A tryptophan on one of the target's helices marks this binding site, with isoleucines, a leucine and several polar side chains nearby. The target is a HEPN AbiU2-like domain-containing protein from Gammaproteobacteria, possibly one domain of it, and the binder is a helical minibinder of 65 residues.

Target sequence: MSAKWVEIEQILTDLLGDLTMAVTVLKDYESKPFMKESQNLAKRQCIWRLCTFSLVINCCKYVELNTKYGNEFNKLIPEHNKVRGQFNESVKKNKAINKLRNHCVAHVSDKSVHLSPIEVQKEIIEMFGGQHADDFLNWVCPDNLESTNKTESLVGVIWLLRDAVSSKL

Starting binder: QTDEELLKELQEKAEEMLENSDKKSKKDLKEEAFDIFEYYVERVSKENHKIVEEMVAELLFELFF

Predicted structure:
Amino acid sequence: MSAKWVEIEQILTDLLGDLTMAVTVLKDYESKPFMKESQNLAKRQCIWRLCTFSLVINCCKYVELNTKYGNEFNKLIPEHNKVRGQFNESVKKNKAINKLRNHCVAHVSDKSVHLSPIEVQKEIIEMFGGQHADDFLNWVCPDNLESTNKTESLVGVIWLLRDAVSSKL
Amino acid sequence: QTDEELLKELQEKAEEMLENSDKKSKKDLKEEAFDIFEYYVERVSKENHKIVEEMVAELLFELFF
């Protein structure tokens, strides 16, 4: 097994952890009634911004991984090619993800890529599919990941890919 | 109509939207929030455009997050 496959396995492991944690933190904080009190609004907004931008960056890394190593995945673990590609296309179709990534990583002085507060909210709502955040969060990582069909969530698919790669190392 | 009166109106409209949000589709809520933004940003003085932006961004946060 080449050093390339050790690298791919590590990237999948990091994506699995980072995407899971971002969703788990949001769900945990949103389950607490005190976080919805008005004195906590600023804190709640900060937590959402931090976790949402982590989700954006890591979704982009999933697409980059598939762009760079798609042929290797097709050869080593062809049994997952369909579901891997379906989720890759779902992220790519979500144009708001790329806009938000550019906003997150732009230099402070680069006005051409910065979004105003209302533009940021618009793009996050677009990322959610114009719906409440819960649907998007569950598409990334459902509450009961171990007992659910892993082909139905982004984190589930990444888990399948990581396990398949690991079994061949 | 003064900026203070306009911002008070905006806050009252935002609170009404939040109170009645379960009675409207997400599409309608999004359209109404941006209609509110456009109405008030055009009518308040330039120094208060950022306040209008922030108030509507907070409204959208409460509606969709």

All structures and outcomes here are computed, and none is measured. Each design is made from the best one so far, called the parent, and compared with it. Every swap is in the binder.

## Design 1: position 17

What does swapping methionine 17 to alanine do? Predicted binding is essentially unchanged. This first-helix position makes no lasting contact with the target as either residue, so the interface has little to lose or gain. The parent stays.

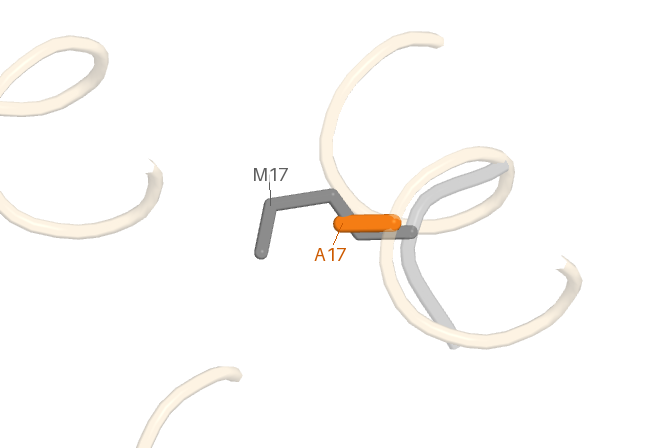
Methionine 17 to alanine, with the old side chain gray and the new one orange; target residues, blue in these close-ups, are too distant to appear. In every panel, a dashed line is a polar contact in that particular model; the text follows the consensus of the predictions, so the two can differ.

## Design 2: position 61

How does phenylalanine 61 to tyrosine fare? It is predicted to impair binding. In the parent, Phe61 on the third helix rests against the target's Leu41, Arg44, Gln45 and Trp48. With tyrosine, no reliable bound arrangement emerges. The added hydroxyl may be hard to accommodate in a spot that suits a plain ring.

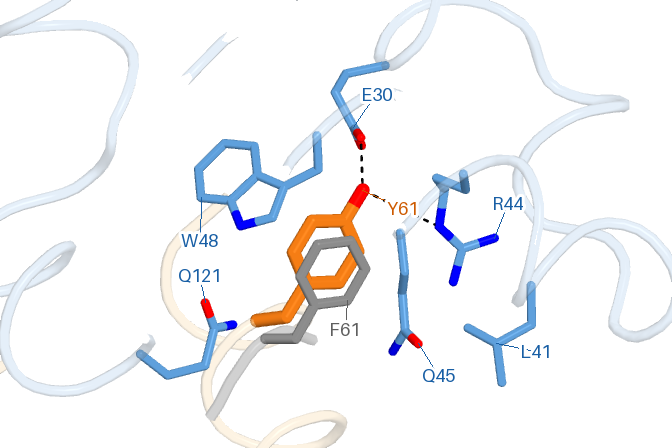
Phenylalanine 61 to tyrosine, with target Leu41, Arg44, Gln45 and Trp48.

## Design 3: position 30

Does lysine 30 to arginine matter? This design is expected to be a stronger binder. Lys30, on the second helix, forms a salt bridge with target Glu126. Arg30 instead lies against target Ile125 and Gly130 and hydrogen-bonds to the Gly130 backbone. Its longer reach and flat guanidinium group probably suit this loop. Binder Glu53 also gains a hydrogen bond to target Ser116. Arg30 is carried forward.

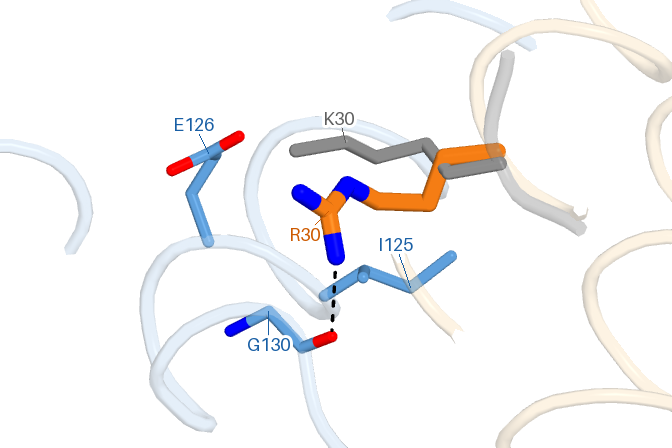
Lysine 30 to arginine, with target Ile125, Glu126 and Gly130.

## Design 4: positions 56 and 64

What follows from valine 56 to proline with phenylalanine 64 to leucine? The pair is predicted to impair binding severely, and the binder's placement becomes uncertain. In the parent's third helix, Val56 touches target Ile118, while Phe64 meets target Ile125 and Gln131 and makes a backbone-to-backbone hydrogen bond with Ala133. Proline can disrupt a helix and leucine lacks the broad ring, so either could be responsible.

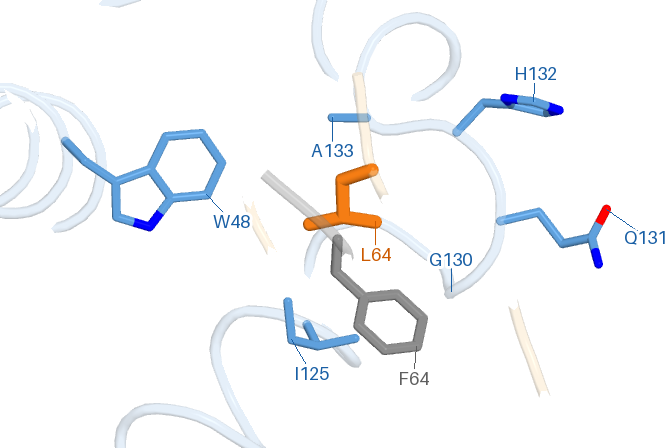
Phenylalanine 64 to leucine, with target Ile125, Gln131, His132 and Ala133.

## Design 5: positions 58 and 64

What if glutamate 58 to tryptophan accompanies phenylalanine 64 to leucine? A much weaker binder is expected, again without a dependable model of the complex. The parent's Glu58, on the third helix, leans on target Leu41, where tryptophan may be too bulky. Leu64 is common to this design and the previous one, which casts suspicion on it without isolating its effect.

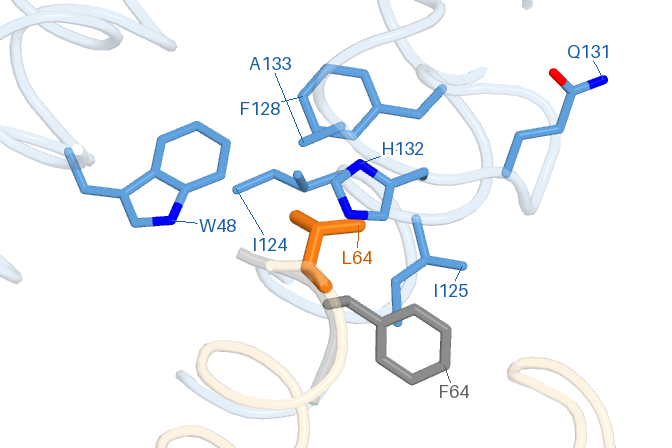
Phenylalanine 64 to leucine, with target Trp48, Ile124, Ile125, Phe128 and Gln131.

## Design 6: position 61

What happens on swapping phenylalanine 61 to methionine? Predicted binding is greatly impaired, and the binder finds no trustworthy position. Methionine is hydrophobic but flexible, and offers no flat face to target Trp48 and its neighbors. Taken with the tyrosine result, this suggests that the patch needs phenylalanine's particular shape as well as its nonpolar character.

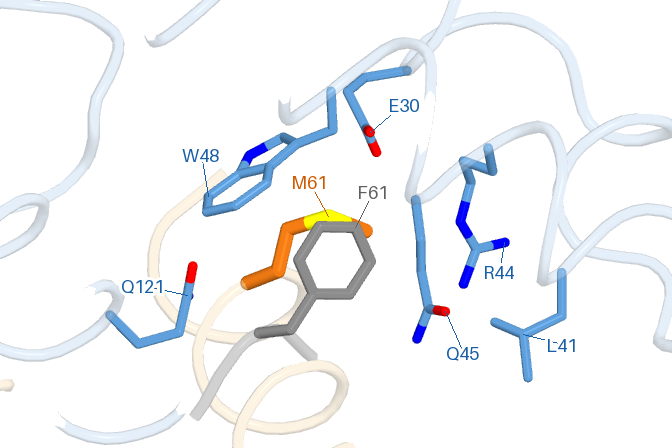
Phenylalanine 61 to methionine, with target Leu41, Arg44, Gln45 and Trp48.

## Design 7: position 64

What is the effect of phenylalanine 64 to glutamate? The design is expected to be a weaker binder. Glu64 still touches target Ile125 but loses Gln131 and the backbone bond to Ala133. Despite some new packing elsewhere, the salt bridge from binder Glu62 to target Arg44 and the hydrogen bond from binder Ala57 to target Gln121 also go. A charged group seems a poor substitute for a ring beside isoleucine.

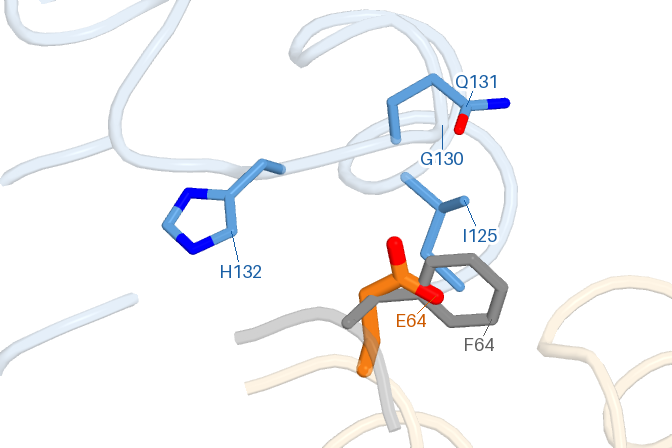
Phenylalanine 64 to glutamate, with target Ile125, Gly130, Gln131 and His132.

## Design 8: position 37

How does the interface respond to phenylalanine 37 to tyrosine? Binding is predicted to stay about the same. Either ring reaches from the second helix to target Ile118, so the hydroxyl apparently has room here but adds nothing. The parent keeps Phe37.

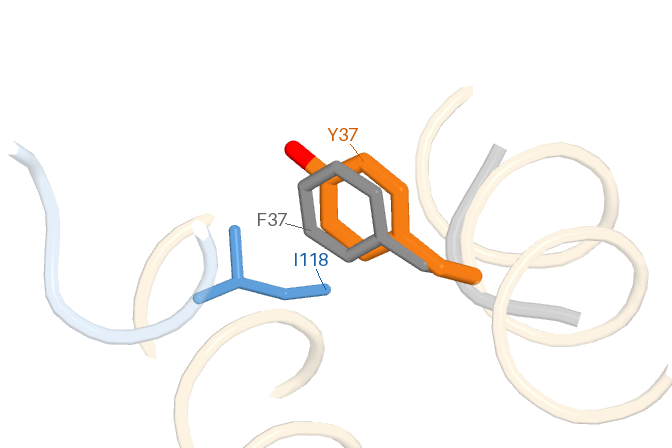
Phenylalanine 37 to tyrosine, with target Ile118.

## Design 9: position 53

What comes of glutamate 53 to valine? This swap is predicted to impair binding sharply. The parent's Glu53, on the third helix, hydrogen-bonds to target Ser116 and lies along Pro117 and Ile118. With valine, the complex cannot be modelled with confidence. A short, branched side chain with no hydrogen-bonding group probably cannot serve this polar spot at the start of a target helix.

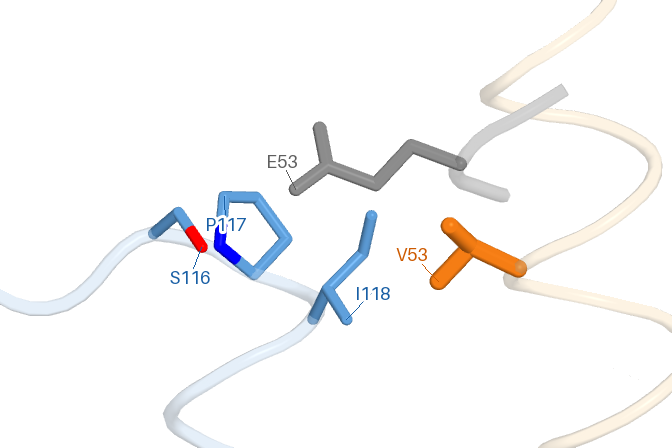
Glutamate 53 to valine, with target Ser116, Pro117 and Ile118.

## Design 10: positions 58 and 61

How do glutamate 58 to serine and phenylalanine 61 to tryptophan work together? They are expected to give a weaker binder. Trp61 retains target Arg44, Gln45 and Trp48, but neither new residue holds on to Leu41. Binder Arg30 also leaves target Gly130 for a salt bridge with Glu126, and binder Glu53 loses its bond to target Ser116. Uncovering Leu41 may contribute, though the two swaps cannot be judged separately.

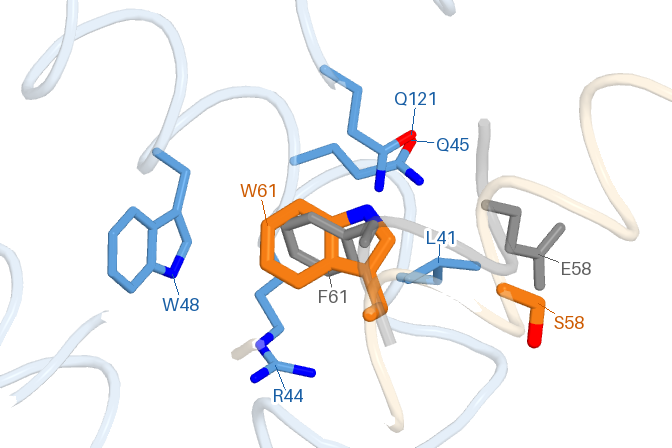
Glutamate 58 to serine and phenylalanine 61 to tryptophan, with target Leu41, Arg44, Gln45 and Trp48.

## Design 11: positions 56 and 58

Where does valine 56 to tryptophan with glutamate 58 to tyrosine lead? The prediction is a far weaker binder, with no settled way of docking. Large rings replace the smaller side chains that meet target Ile118 and Leu41. Crowding is a plausible cause, but it could arise at either position.

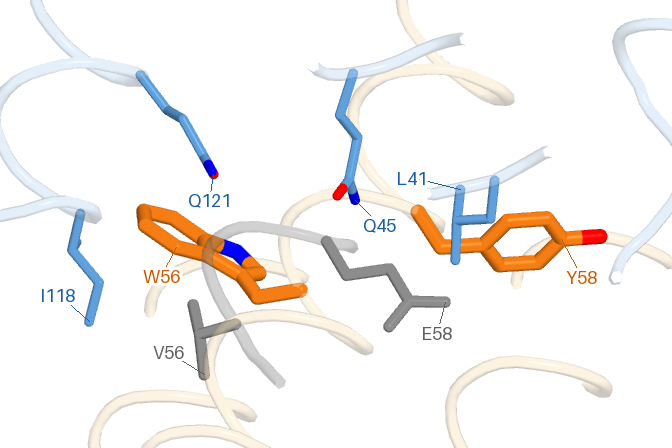
Valine 56 to tryptophan and glutamate 58 to tyrosine, with target Leu41, Gln45, Ile118 and Gln121.

## Design 12: positions 26 and 65

What about lysine 26 to tryptophan with phenylalanine 65 to methionine? This design is expected to be a much stronger binder. On the second helix, Lys26 touches target Gln131, whereas Trp26 covers His132 as well. At the binder's tail, Met65 keeps phenylalanine's contacts with target Trp48, Ile124 and Phe128 but gives up Gln121. Binder Ala57 trades its bond to target Gln121 for contact with Pro117. A broad ring may suit the loop, and a flexible chain the hydrophobic cluster, but their shares are unknown. Both swaps are carried forward.

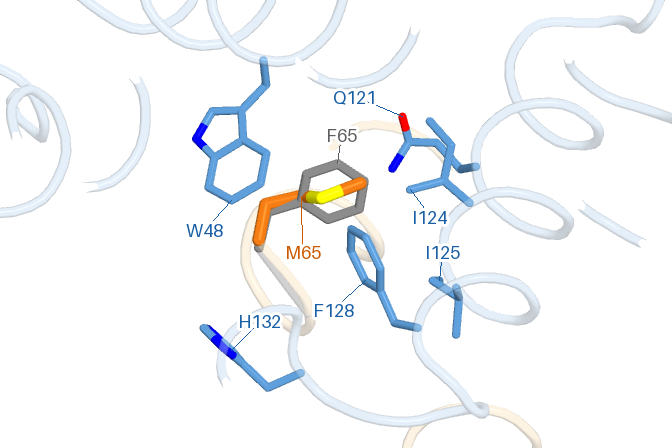
Phenylalanine 65 to methionine, with target Trp48, Gln121, Ile124 and Phe128.

## Design 13: position 57

What does alanine 57 to isoleucine bring? It is predicted to improve binding. From the third helix, alanine reaches only target Pro117, while isoleucine also meets Ile118, probably filling spare room over this nonpolar surface. Binder Glu53 loses its hydrogen bond to target Ser116, though it has one to the Ile118 backbone in this design. Ile57 joins the parent.

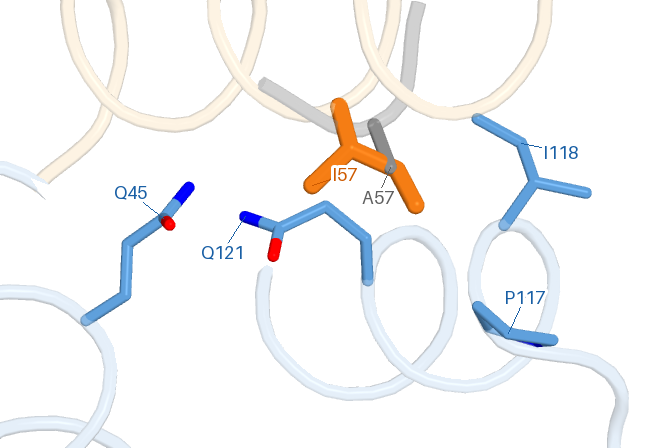
Alanine 57 to isoleucine, with target Pro117, Ile118 and Gln121.

## Design 14: positions 53 and 64

How does glutamate 53 to glycine fare alongside phenylalanine 64 to tyrosine? Binding is predicted to be heavily impaired, and no convincing complex forms. Glycine removes the side chain that meets target Pro117 and Ile118, and may loosen the binder's helix. Tyrosine adds a hydroxyl to the ring beside target Ile125. Both positions have already proved sensitive, so neither can be singled out.

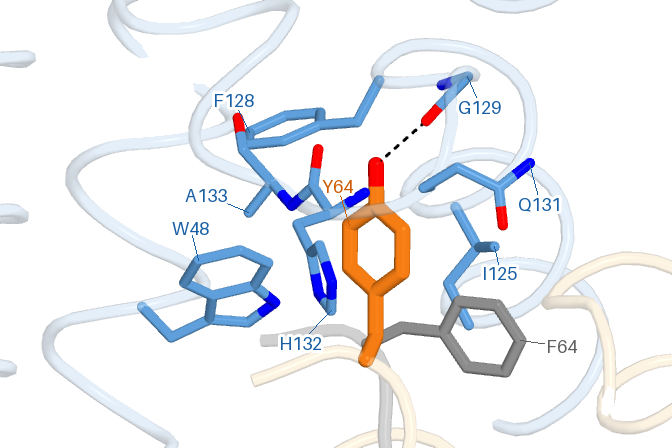
Phenylalanine 64 to tyrosine, with target Trp48, Ile125, Phe128 and Gln131.

## Design 15: positions 37 and 60

What results from phenylalanine 37 to methionine with leucine 60 to glycine? A considerably weaker binder is expected. Met37 keeps target Ile118 and adds Lys122, but Gly60, in the third helix, only grazes target Gln121 and Ile125, where leucine sits firmly. Binder Trp26 also slips off target His132, and binder Arg30 off target Gly130. A gap left by leucine is a likely explanation, although that swap is not tested alone.

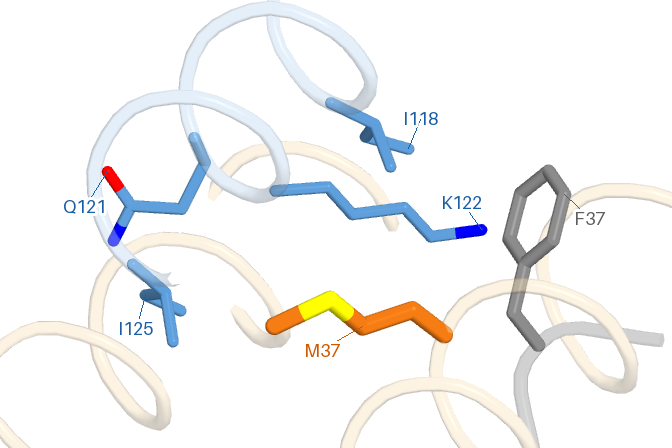
Phenylalanine 37 to methionine, with target Ile118, Gln121, Lys122 and Ile125.

## Design 16: position 64

What does phenylalanine 64 to tryptophan do? It is predicted to impair binding greatly. Trp64 spreads onto target Trp48, Ile124 and Phe128 and hydrogen-bonds to the Gly130 backbone, but the backbone bond to Ala133 is gone. Binder Arg30 loses target Ile125 and its own bond to Gly130, while binder Trp26 moves off target His132. The larger ring seems to gain its contacts by displacing its neighbors.

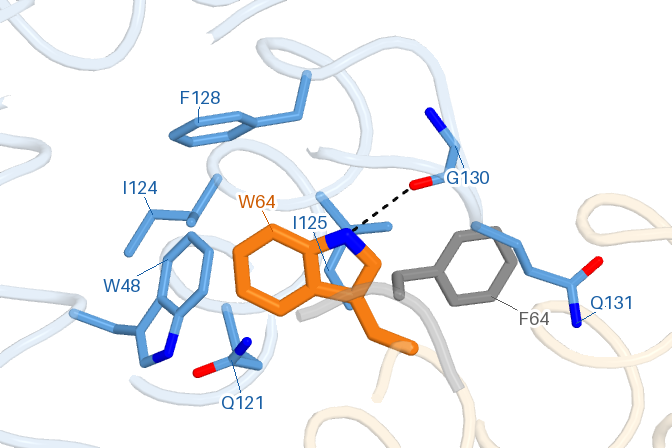
Phenylalanine 64 to tryptophan, with target Trp48, Ile124, Ile125, Phe128 and Gly130.

## What the target wants

Design 13 is the best overall, combining Trp26, Arg30, Ile57 and Met65. Its interface is modelled with confidence, and it is expected to be a much stronger binder than the starting design.

Final binder: QTDEELLKELQEKAEEMLENSDKKSWKDLREEAFDIFEYYVERVSKENHKIVEEMVIELLFELFM

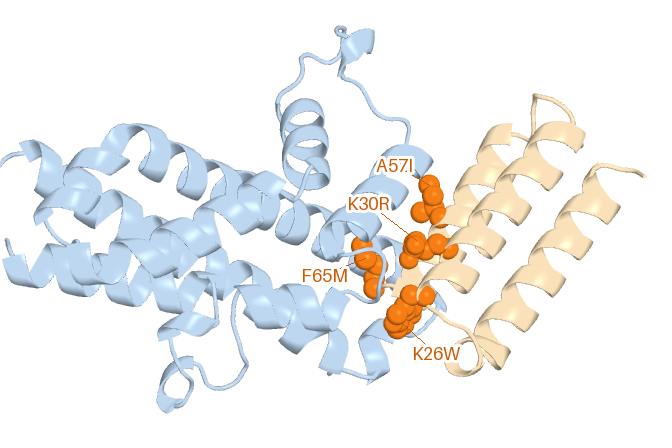
The final complex, with the target pale blue, the binder pale orange and the side chains that differ from the start as orange spheres.

The predictions favor phenylalanine at binder position 61, against target Leu41 and Trp48, and at 64, against target Ile125. Every design that replaces either ring is predicted to bind more weakly. Around target Pro117 and Ile118, they favor a hydrogen-bonding glutamate at binder position 53 and a hydrophobic isoleucine at 57, while 37 accepts phenylalanine or tyrosine.

At the target loop from Gly130 to His132, the binder does best in these models with Arg30 reaching the backbone and Trp26 lying alongside. Trp26 is supported only as a pair with Met65, which sits against target Trp48, Ile124 and Phe128. Binder Phe34 and the Glu62 salt bridge to target Arg44 also remain, but are never varied.

The predictions argue against shortening Glu53 or enlarging Phe64, even when extra contacts result. Less certainly, since the evidence comes from paired swaps, they also disfavor proline at binder position 56, bulky rings at 56 or 58, and glycine in place of Leu60.